The target was the penicillin-binding C-terminal domain-containing protein of Brachybacterium sp. UMB0905.

Target sequence, possibly a single domain: MGLGGAPALPSGSLLLENVHRSGGVVNAQVRLARAGTVRAYLWDGTTVLGALDATEHRGGNHRITVELAGKAADGATVRLVASLETANGTAAAASPVD

Starting nanobody, numbered sequentially along the chain: QVQLVESGGGLVQPGGRLRLSCAASGFTGRPEVMQWYRQSPGTERELVAAIFIEAGITDYGDSVKGRFTISRDNAKTTVYLEMNSLKPEDTATYYCSAYVKRKQYWGRGTQVTVSS

Predicted starting complex, target first:
Amino acid sequence: MGLGGAPALPSGSLLLENVHRSGGVVNAQVRLARAGTVRAYLWDGTTVLGALDATEHRGGNHRITVELAGKAADGATVRLVASLETANGTAAAASPVD
Amino acid sequence: QVQLVESGGGLVQPGGRLRLSCAASGFTGRPEVMQWYRQSPGTERELVAAIFIEAGITDYGDSVKGRFTISRDNAKTTVYLEMNSLKPEDTATYYCSAYVKRKQYWGRGTQVTVSS
């Protein structure tokens, strides 16, 4: 029974780059070391302000866009929080939105 | 139909420990984010801890960092709050919250009282 919960994928399996807001959306490039399910959320430290429905991606570079569905609290930093889920494990990354 | 049920609250002395649980049921699918909030009379509700269920990424309020730990069970339908080194200022009603499809749901709360 060496199959407890899914292990973490190696460091760098999911990288977030060029995370930025443009009008009512947040754009990012995601670099995936392998194929899997990508989820992403916009988080202001208290509230989920937007979410990308789970999407399958091949390995490599992809662009994702997450719509802002609400306003951040005054003075709060919005972060993009993402996960890559595969049969062999999960990776996660978070980045402030510039 | 959606329910969040907290348990584990109680009276404890300063320096003590408690473990809160929040069981989620009635959702179609897993919650995206689950959270613990707390509120004392006369104050606004404040975030204590959050966990992104699939990512495993956690976030904490400044006043509890290093003392509290949020975690989830393997089924990802129950979250826990391990509360260590409790202080009188941690006295509050603790509420579980969950986001599902960007809608936020709340439990009824469980009381934690830290007093000598």
């Amino acid at each position: 029974m060496g199959l407890g919960g899914a292990p973490a994928l190696p460091s760098g399996s999911l990288l977030l780059e060029n995370v930025h807001r443009s009008g009512g959306v947040v754009n990012a490039q995601v670099r995936l070391a392998r194929a899997g399910t990508v989820r992403a959320y916009l988080w202001d430290g208290t509230t989920v302000l937007g979410a990308l429905d789970a999407t399958e991606h091949r390995g490599g570079n992809h662009r994702i866009t997450v719509e802002l569905a609400g306003k951040a609290a005054d003075g709060a930093t919005v972060r993009l929080v993402a996960s890559l889920e595969t049969a062999n494990g999960t990776a996660a990354a978070a980045s402030p939105v510039d | 139909q959606v329910q969040l049920v907290e348990s584990g609250g109680g009276l404890v002395q300063p320096g003590g420990r408690l473990r809160l649980s929040c069981a989620a049921s009635g959702f179609t699918g897993r919650p995206e984010v689950m959270q613990w909030y707390r509120q004392s009379p006369g104050t606004e509700r404040e975030l204590v801890a959050a966990i992104f269920i699939e990512a495993g990424i956690t976030d904490y309020g400044d006043s509890v960092k290093g003392r509290f730990t949020i975690s989830r069970d393997n089924a990802k339908t129950t979250v826990y709050l391990e509360m260590n080194s409790l202080k009188p200022e941690d006295t509050a009603t603790y509420y579980c919250s969950a986001y599902v499809k960007r809608k936020q749901y709340w439990g009824r709360g469980t009381q934690v009282t830290v007093s000598s």

All structures and binding effects here came from computation, not measurement.

## Variant 1: p.Phe52Tyr

The binder's Phe52, in CDR2, lay against Tyr41, Trp43 and Val81 on the target's strands. Predicted binding after p.Phe52Tyr was greatly reduced, and the starting design remained the parent sequence. The variant could not be placed reliably on the target. Tyrosine adds only a hydroxyl, so this largely nonpolar site may have had no room or partner for one.

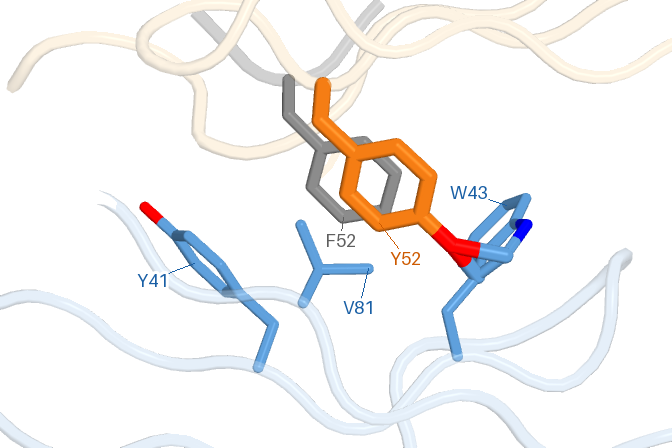
The p.Phe52Tyr site, with the old side chain gray, the new one orange, and target Tyr41, Trp43 and Val81 blue. The close-ups each come from a single predicted structure, whose polar contacts are dashed; the discussion ignores those that don't recur across predictions.

## Variant 2: p.Glu32Asp

In CDR1, Glu32 rested against the target's Tyr41. I'd call p.Glu32Asp a winner for predicted binding, by a large margin, and it was carried forward. Asp32 kept the contact and added a hydrogen bond to Tyr41, probably because the shorter side chain positioned its carboxylate better. Elsewhere, binder Val33 reached target Trp43, while binder Lys101 replaced Arg102 against target Ala51 and formed a salt bridge with target Asp53.

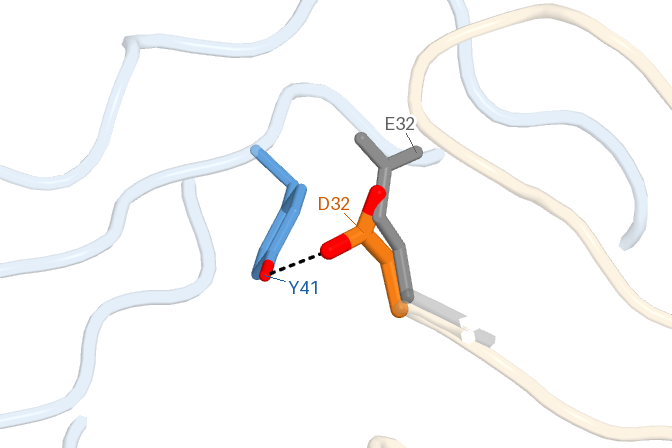
Substitution p.Glu32Asp beside target Tyr41.

## Variant 3: p.Phe52Ile

The substitution p.Phe52Ile replaced the binder ring that met target Tyr41, Trp43 and Val81. Computed affinity stood far below that of the parent sequence, and Phe52 stayed. No dependable binding orientation emerged. Hydrophobicity alone seemed insufficient, since branched isoleucine lacks the flat face a ring offers to aromatic neighbors.

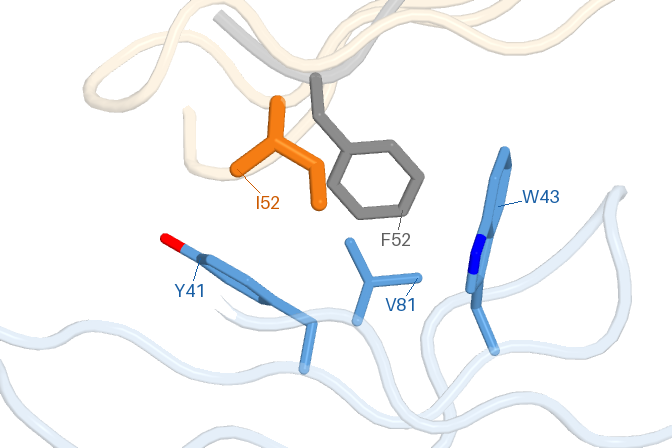
Substitution p.Phe52Ile with target Tyr41, Trp43 and Val81.

## Variant 4: p.Lys101Arg

Lys101, in CDR3, touched the target's Ala51 and paired with its Asp53. Introducing p.Lys101Arg gave no real shift in predicted binding, so lysine was retained. Arg101 preserved the salt bridge and hydrogen-bonded to the Ala51 backbone. Either long, positive side chain apparently suited this acidic loop.

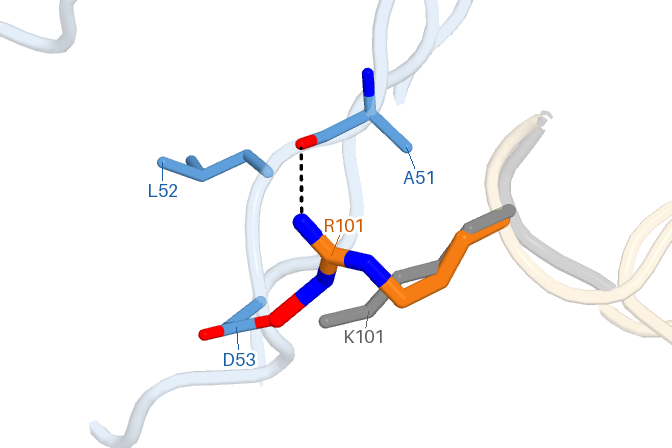
Substitution p.Lys101Arg with target Ala51, Leu52 and Asp53.

## Variant 5: p.Arg102Lys

The neighboring Arg102 lay across target Val48, Leu49, Gly50 and Ala69, donating a hydrogen bond to the Ala69 backbone. With p.Arg102Lys swapped in, the nanobody ended up a weaker predicted binder, and arginine stayed. Lys102 still touched Gly50 and Ala69 but lost the rest, including the hydrogen bond. Charge was conserved, so arginine's broad, planar guanidinium group was probably what mattered.

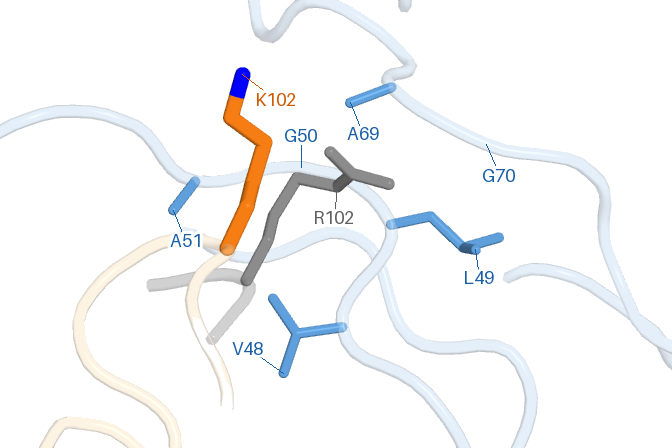
Substitution p.Arg102Lys among target Val48, Leu49, Gly50, Ala51, Ala69 and Gly70.

## Variant 6: p.Glu54Phe

Glu54, in CDR2, leaned on the target's Arg39 but also sat near its negatively charged Glu85. The p.Glu54Phe variant's engagement with the target was predicted to intensify, and it became the parent sequence. Phe54 maintained the Arg39 contact without placing like charges together. Relief of repulsion was a likely cause, although an aromatic ring can also interact favorably with arginine, and this variant did not separate the two effects.

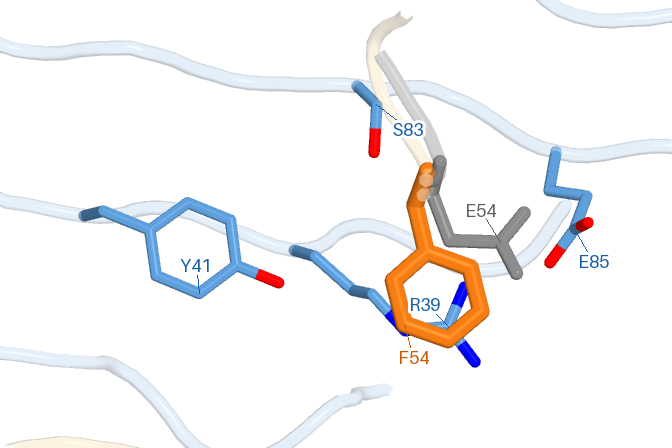
Substitution p.Glu54Phe with target Arg39, Tyr41, Ser83 and Glu85.

## Variant 7: p.Ala50Pro

The binder's Ala50, in CDR2, sat against target Trp43. Modelled binding after p.Ala50Pro was essentially unchanged, and alanine was kept. Pro50 also touched Trp43, though binder Ile57 lost target Ala93 and binder Asp59 lost its hydrogen bond to Trp43. Either compact, nonpolar residue seemed adequate, and the lost interactions appeared to carry little net cost.

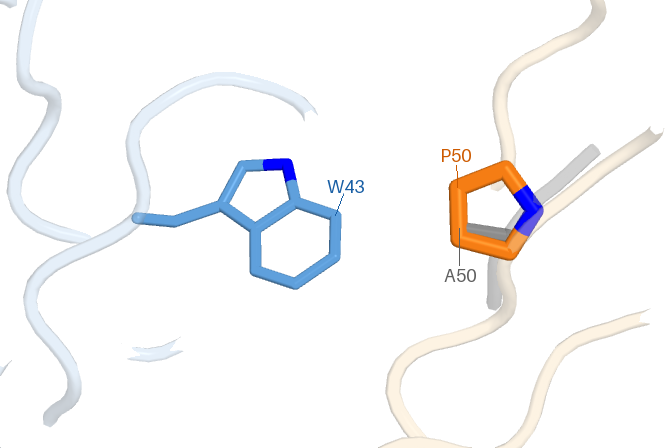
Substitution p.Ala50Pro beside target Trp43.

## Variant 8: p.Gln104Tyr

Gln104, in CDR3, had no lasting contact with the target. I'd count p.Gln104Tyr a winner for predicted binding, and it joined the parent sequence. Tyr104 settled against target Thr47 and Val48 and hydrogen-bonded to the Val48 backbone. Tyrosine, with a ring and a polar tip, plausibly suited a loop offering both nonpolar surface and accessible backbone.

The binder also shifted, so the gain may not have been purely local. Its Leu47 and Asp59 came to rest on target Trp43, and its Arg102 hydrogen-bonded to the target's Ala51 backbone. Meanwhile, binder Val33 left Trp43, Gln35 lost its bond to the target's Thr46 backbone, and Tyr99 left target Thr47.

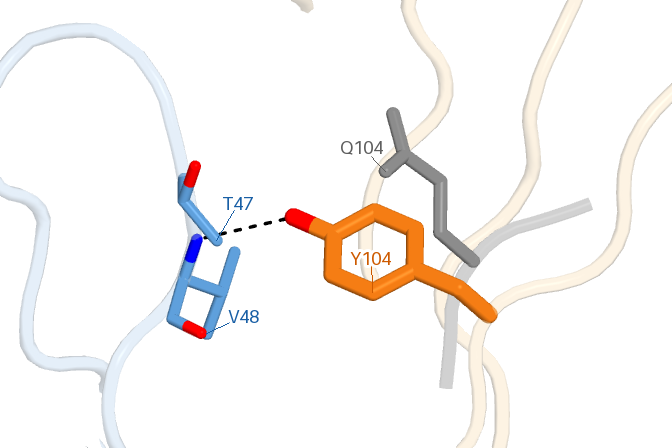
Substitution p.Gln104Tyr with target Thr47 and Val48.

## Variant 9: p.Ile57Trp

Ile57, in CDR2, covered the target's Val81, Ala92 and Ala93. Predicted affinity after p.Ile57Trp stood about level with that of the parent sequence, which was retained. Trp57 still met Val81 but otherwise reached target Trp43, Arg79 and Ala94. The larger side chain seemed to exchange one patch for another without net benefit.

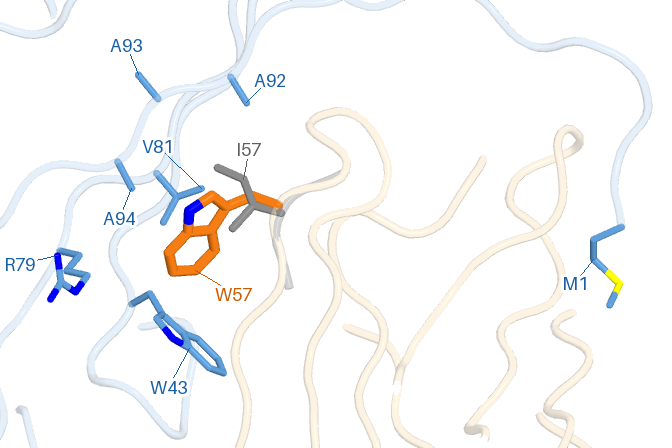
Substitution p.Ile57Trp with target Met1, Trp43, Arg79, Val81, Ala92, Ala93 and Ala94.

## Variant 10: p.Ile57Val

The substitution p.Ile57Val shortened the same binder side chain over target Val81, Ala92 and Ala93. Introducing it brought no appreciable shift in computed binding, and isoleucine stayed. Val57 held on to Val81 and touched Met1 and Leu3 at the target's N-terminus, which may have compensated for losing the alanines.

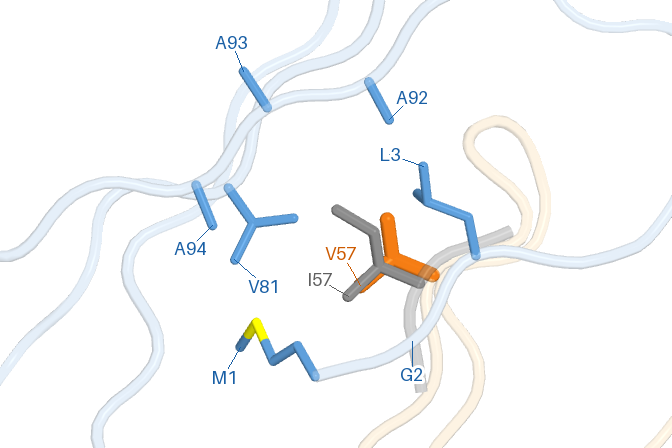
Substitution p.Ile57Val with target Met1, Gly2, Leu3, Val81, Ala92, Ala93 and Ala94.

## Variant 11: p.Ile57Leu

With p.Ile57Leu, the residue facing target Val81, Ala92 and Ala93 kept its size but changed its branching. The swap left the nanobody binding much like the parent sequence in the model, and it was not adopted. Leu57 touched target Met1, Gly2, Leu3 and Ala92, while binder Phe52 also reached Met1. Position 57 thus appeared to accept hydrophobic side chains of quite different shapes.

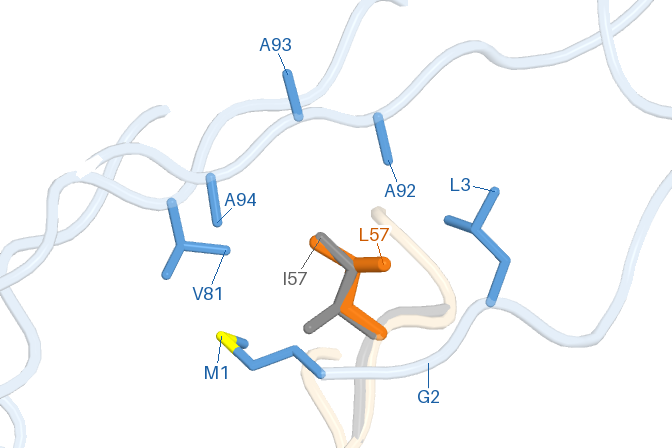
Substitution p.Ile57Leu with target Met1, Gly2, Leu3, Val81, Ala92, Ala93 and Ala94.

## Variant 12: p.Gly56Asn

Gly56, in CDR2, only grazed the target's Gly2, Leu3 and Gly4. The p.Gly56Asn variant's engagement was predicted to remain steady, so glycine stayed. Asn56 found no consistent partner, and binder Ile57 lost target Val81 and Ala93. This suggested that position 56 was peripheral and, again, that Ile57's exact contacts mattered little.

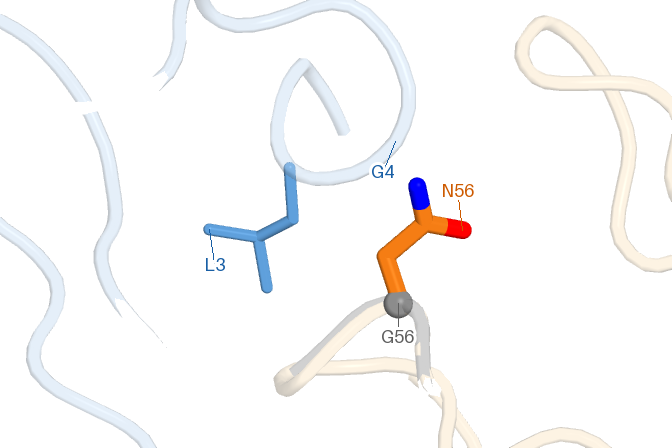
Substitution p.Gly56Asn near target Leu3 and Gly4.

## Variant 13: p.Phe52Tyr

The substitution p.Phe52Tyr was now made in a parent sequence carrying Asp32, Phe54 and Tyr104, where Phe52 still met target Tyr41, Trp43 and Val81. Predicted binding was sharply reduced, and the variant was dropped. Once more, its position on the target was uncertain. Gains elsewhere apparently could not offset a hydroxyl at this site.

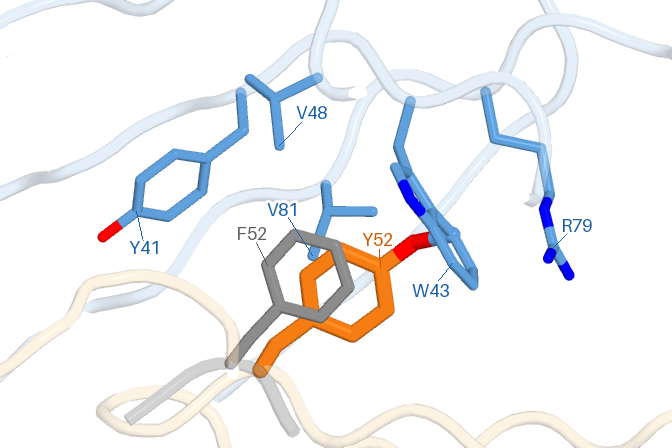
Substitution p.Phe52Tyr with target Tyr41, Trp43, Val48, Arg79 and Val81.

## Variant 14: p.Asp59Phe

Asp59, in CDR2, both touched and hydrogen-bonded to target Trp43. I'd call p.Asp59Phe neutral for predicted binding, and aspartate was retained. Phe59 gave up the hydrogen bond but lay against target Trp43, Arg79 and Val81. Binder Gln35 also gained contact with Trp43, and Phe52 with target Val48. The added packing may have roughly balanced the lost polar interaction.

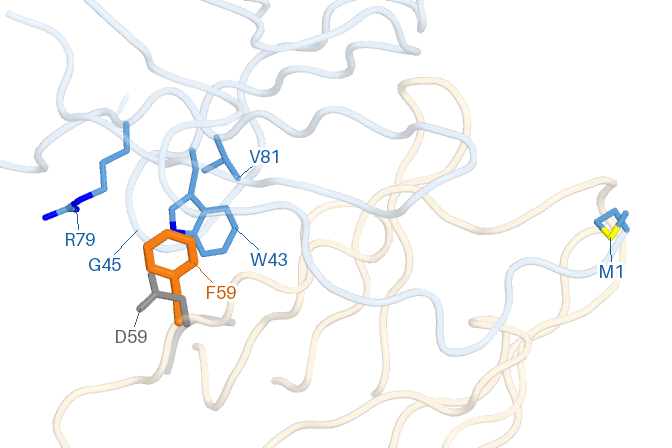
Substitution p.Asp59Phe with target Met1, Trp43, Gly45, Arg79 and Val81.

## Variant 15: p.Tyr99Phe

Tyr99, in CDR3, rested on the target's Val48 and Ala51. Computed affinity after p.Tyr99Phe stood roughly even with that of the parent sequence, so tyrosine stayed. Phe99 made the same contacts, suggesting that the ring did the work and the hydroxyl was dispensable.

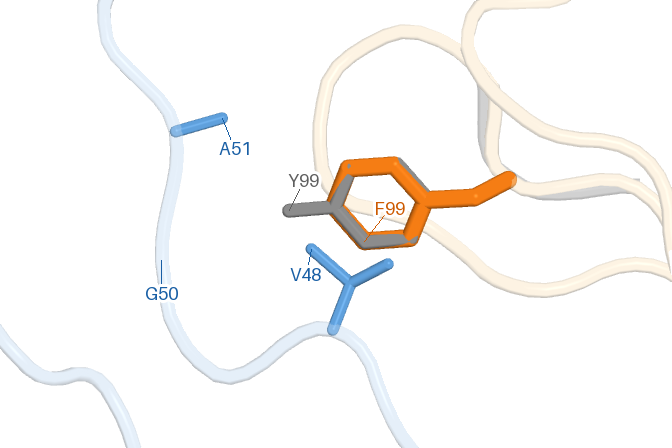
Substitution p.Tyr99Phe with target Val48, Gly50 and Ala51.

## Variant 16: p.Phe52Asn

The substitution p.Phe52Asn put a small amide in place of the binder ring adjoining target Tyr41, Trp43 and Val81. Introducing it produced a steep decline in predicted binding, and Phe52 was kept. No trustworthy arrangement of the complex emerged, so contacts could not reveal the cause. Taken with tyrosine and isoleucine, however, asparagine implied that the site required a side chain both aromatic and fully nonpolar.

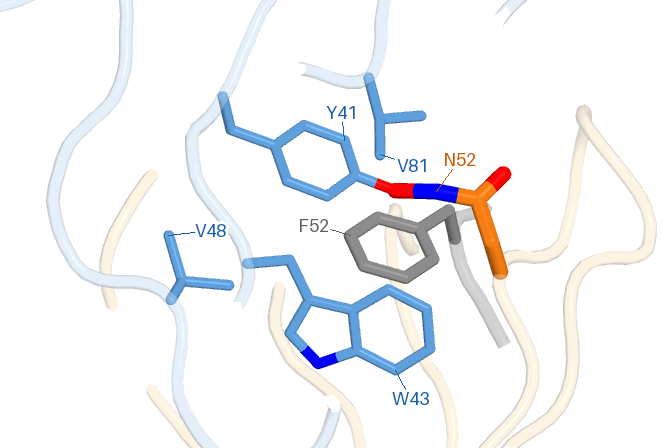
Substitution p.Phe52Asn with target Tyr41, Trp43, Val48 and Val81.

## The resulting design

The best design carried p.Glu32Asp/p.Glu54Phe/p.Gln104Tyr. It was predicted to bind far better than the starting nanobody, with a confidently modelled interface.

Final sequence: QVQLVESGGGLVQPGGRLRLSCAASGFTGRPDVMQWYRQSPGTERELVAAIFIFAGITDYGDSVKGRFTISRDNAKTTVYLEMNSLKPEDTATYYCSAYVKRKYYWGRGTQVTVSS

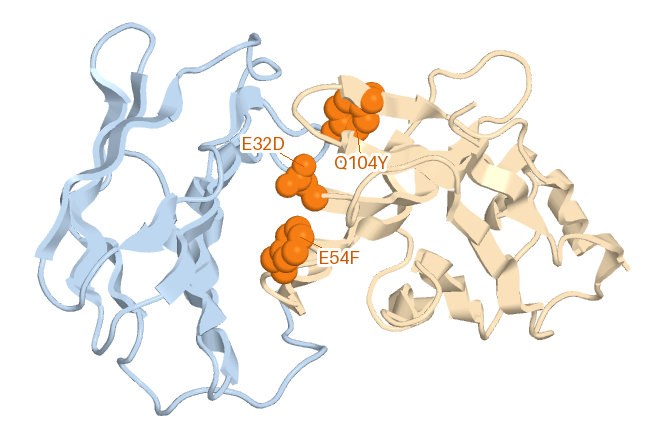
The whole final complex, with the target pale blue, the binder pale orange, and side chains that differ from the start as orange spheres.

## What the predictions favored

On the target's strands, the predictions favored binder Phe52 against Tyr41, Trp43 and Val81. Nearby, they preferred short, acidic Asp32 hydrogen-bonding to target Tyr41, and uncharged, aromatic Phe54 against target Arg39 and Glu85.

Along the target's stretch from Thr46 to Asp53, they favored nonpolar contact combined with hydrogen bonds to backbone. Binder Tyr104 supplied both at Val48, supported by a ring at position 99 and by framework Tyr37 bonding to the Thr46 backbone. Binder Arg102 ended up bonding to the Ala51 backbone and pairing with Asp53.

Other binder positions were more permissive. Position 50 accepted alanine or proline, 56 glycine or asparagine, 57 varied hydrophobic residues, 59 aspartate or phenylalanine, and 101 either lysine or arginine. Above all, the predictions argued against adding polarity or removing the ring at position 52. They also disfavored the longer glutamate at 32, a negative charge at 54, and lysine at 102.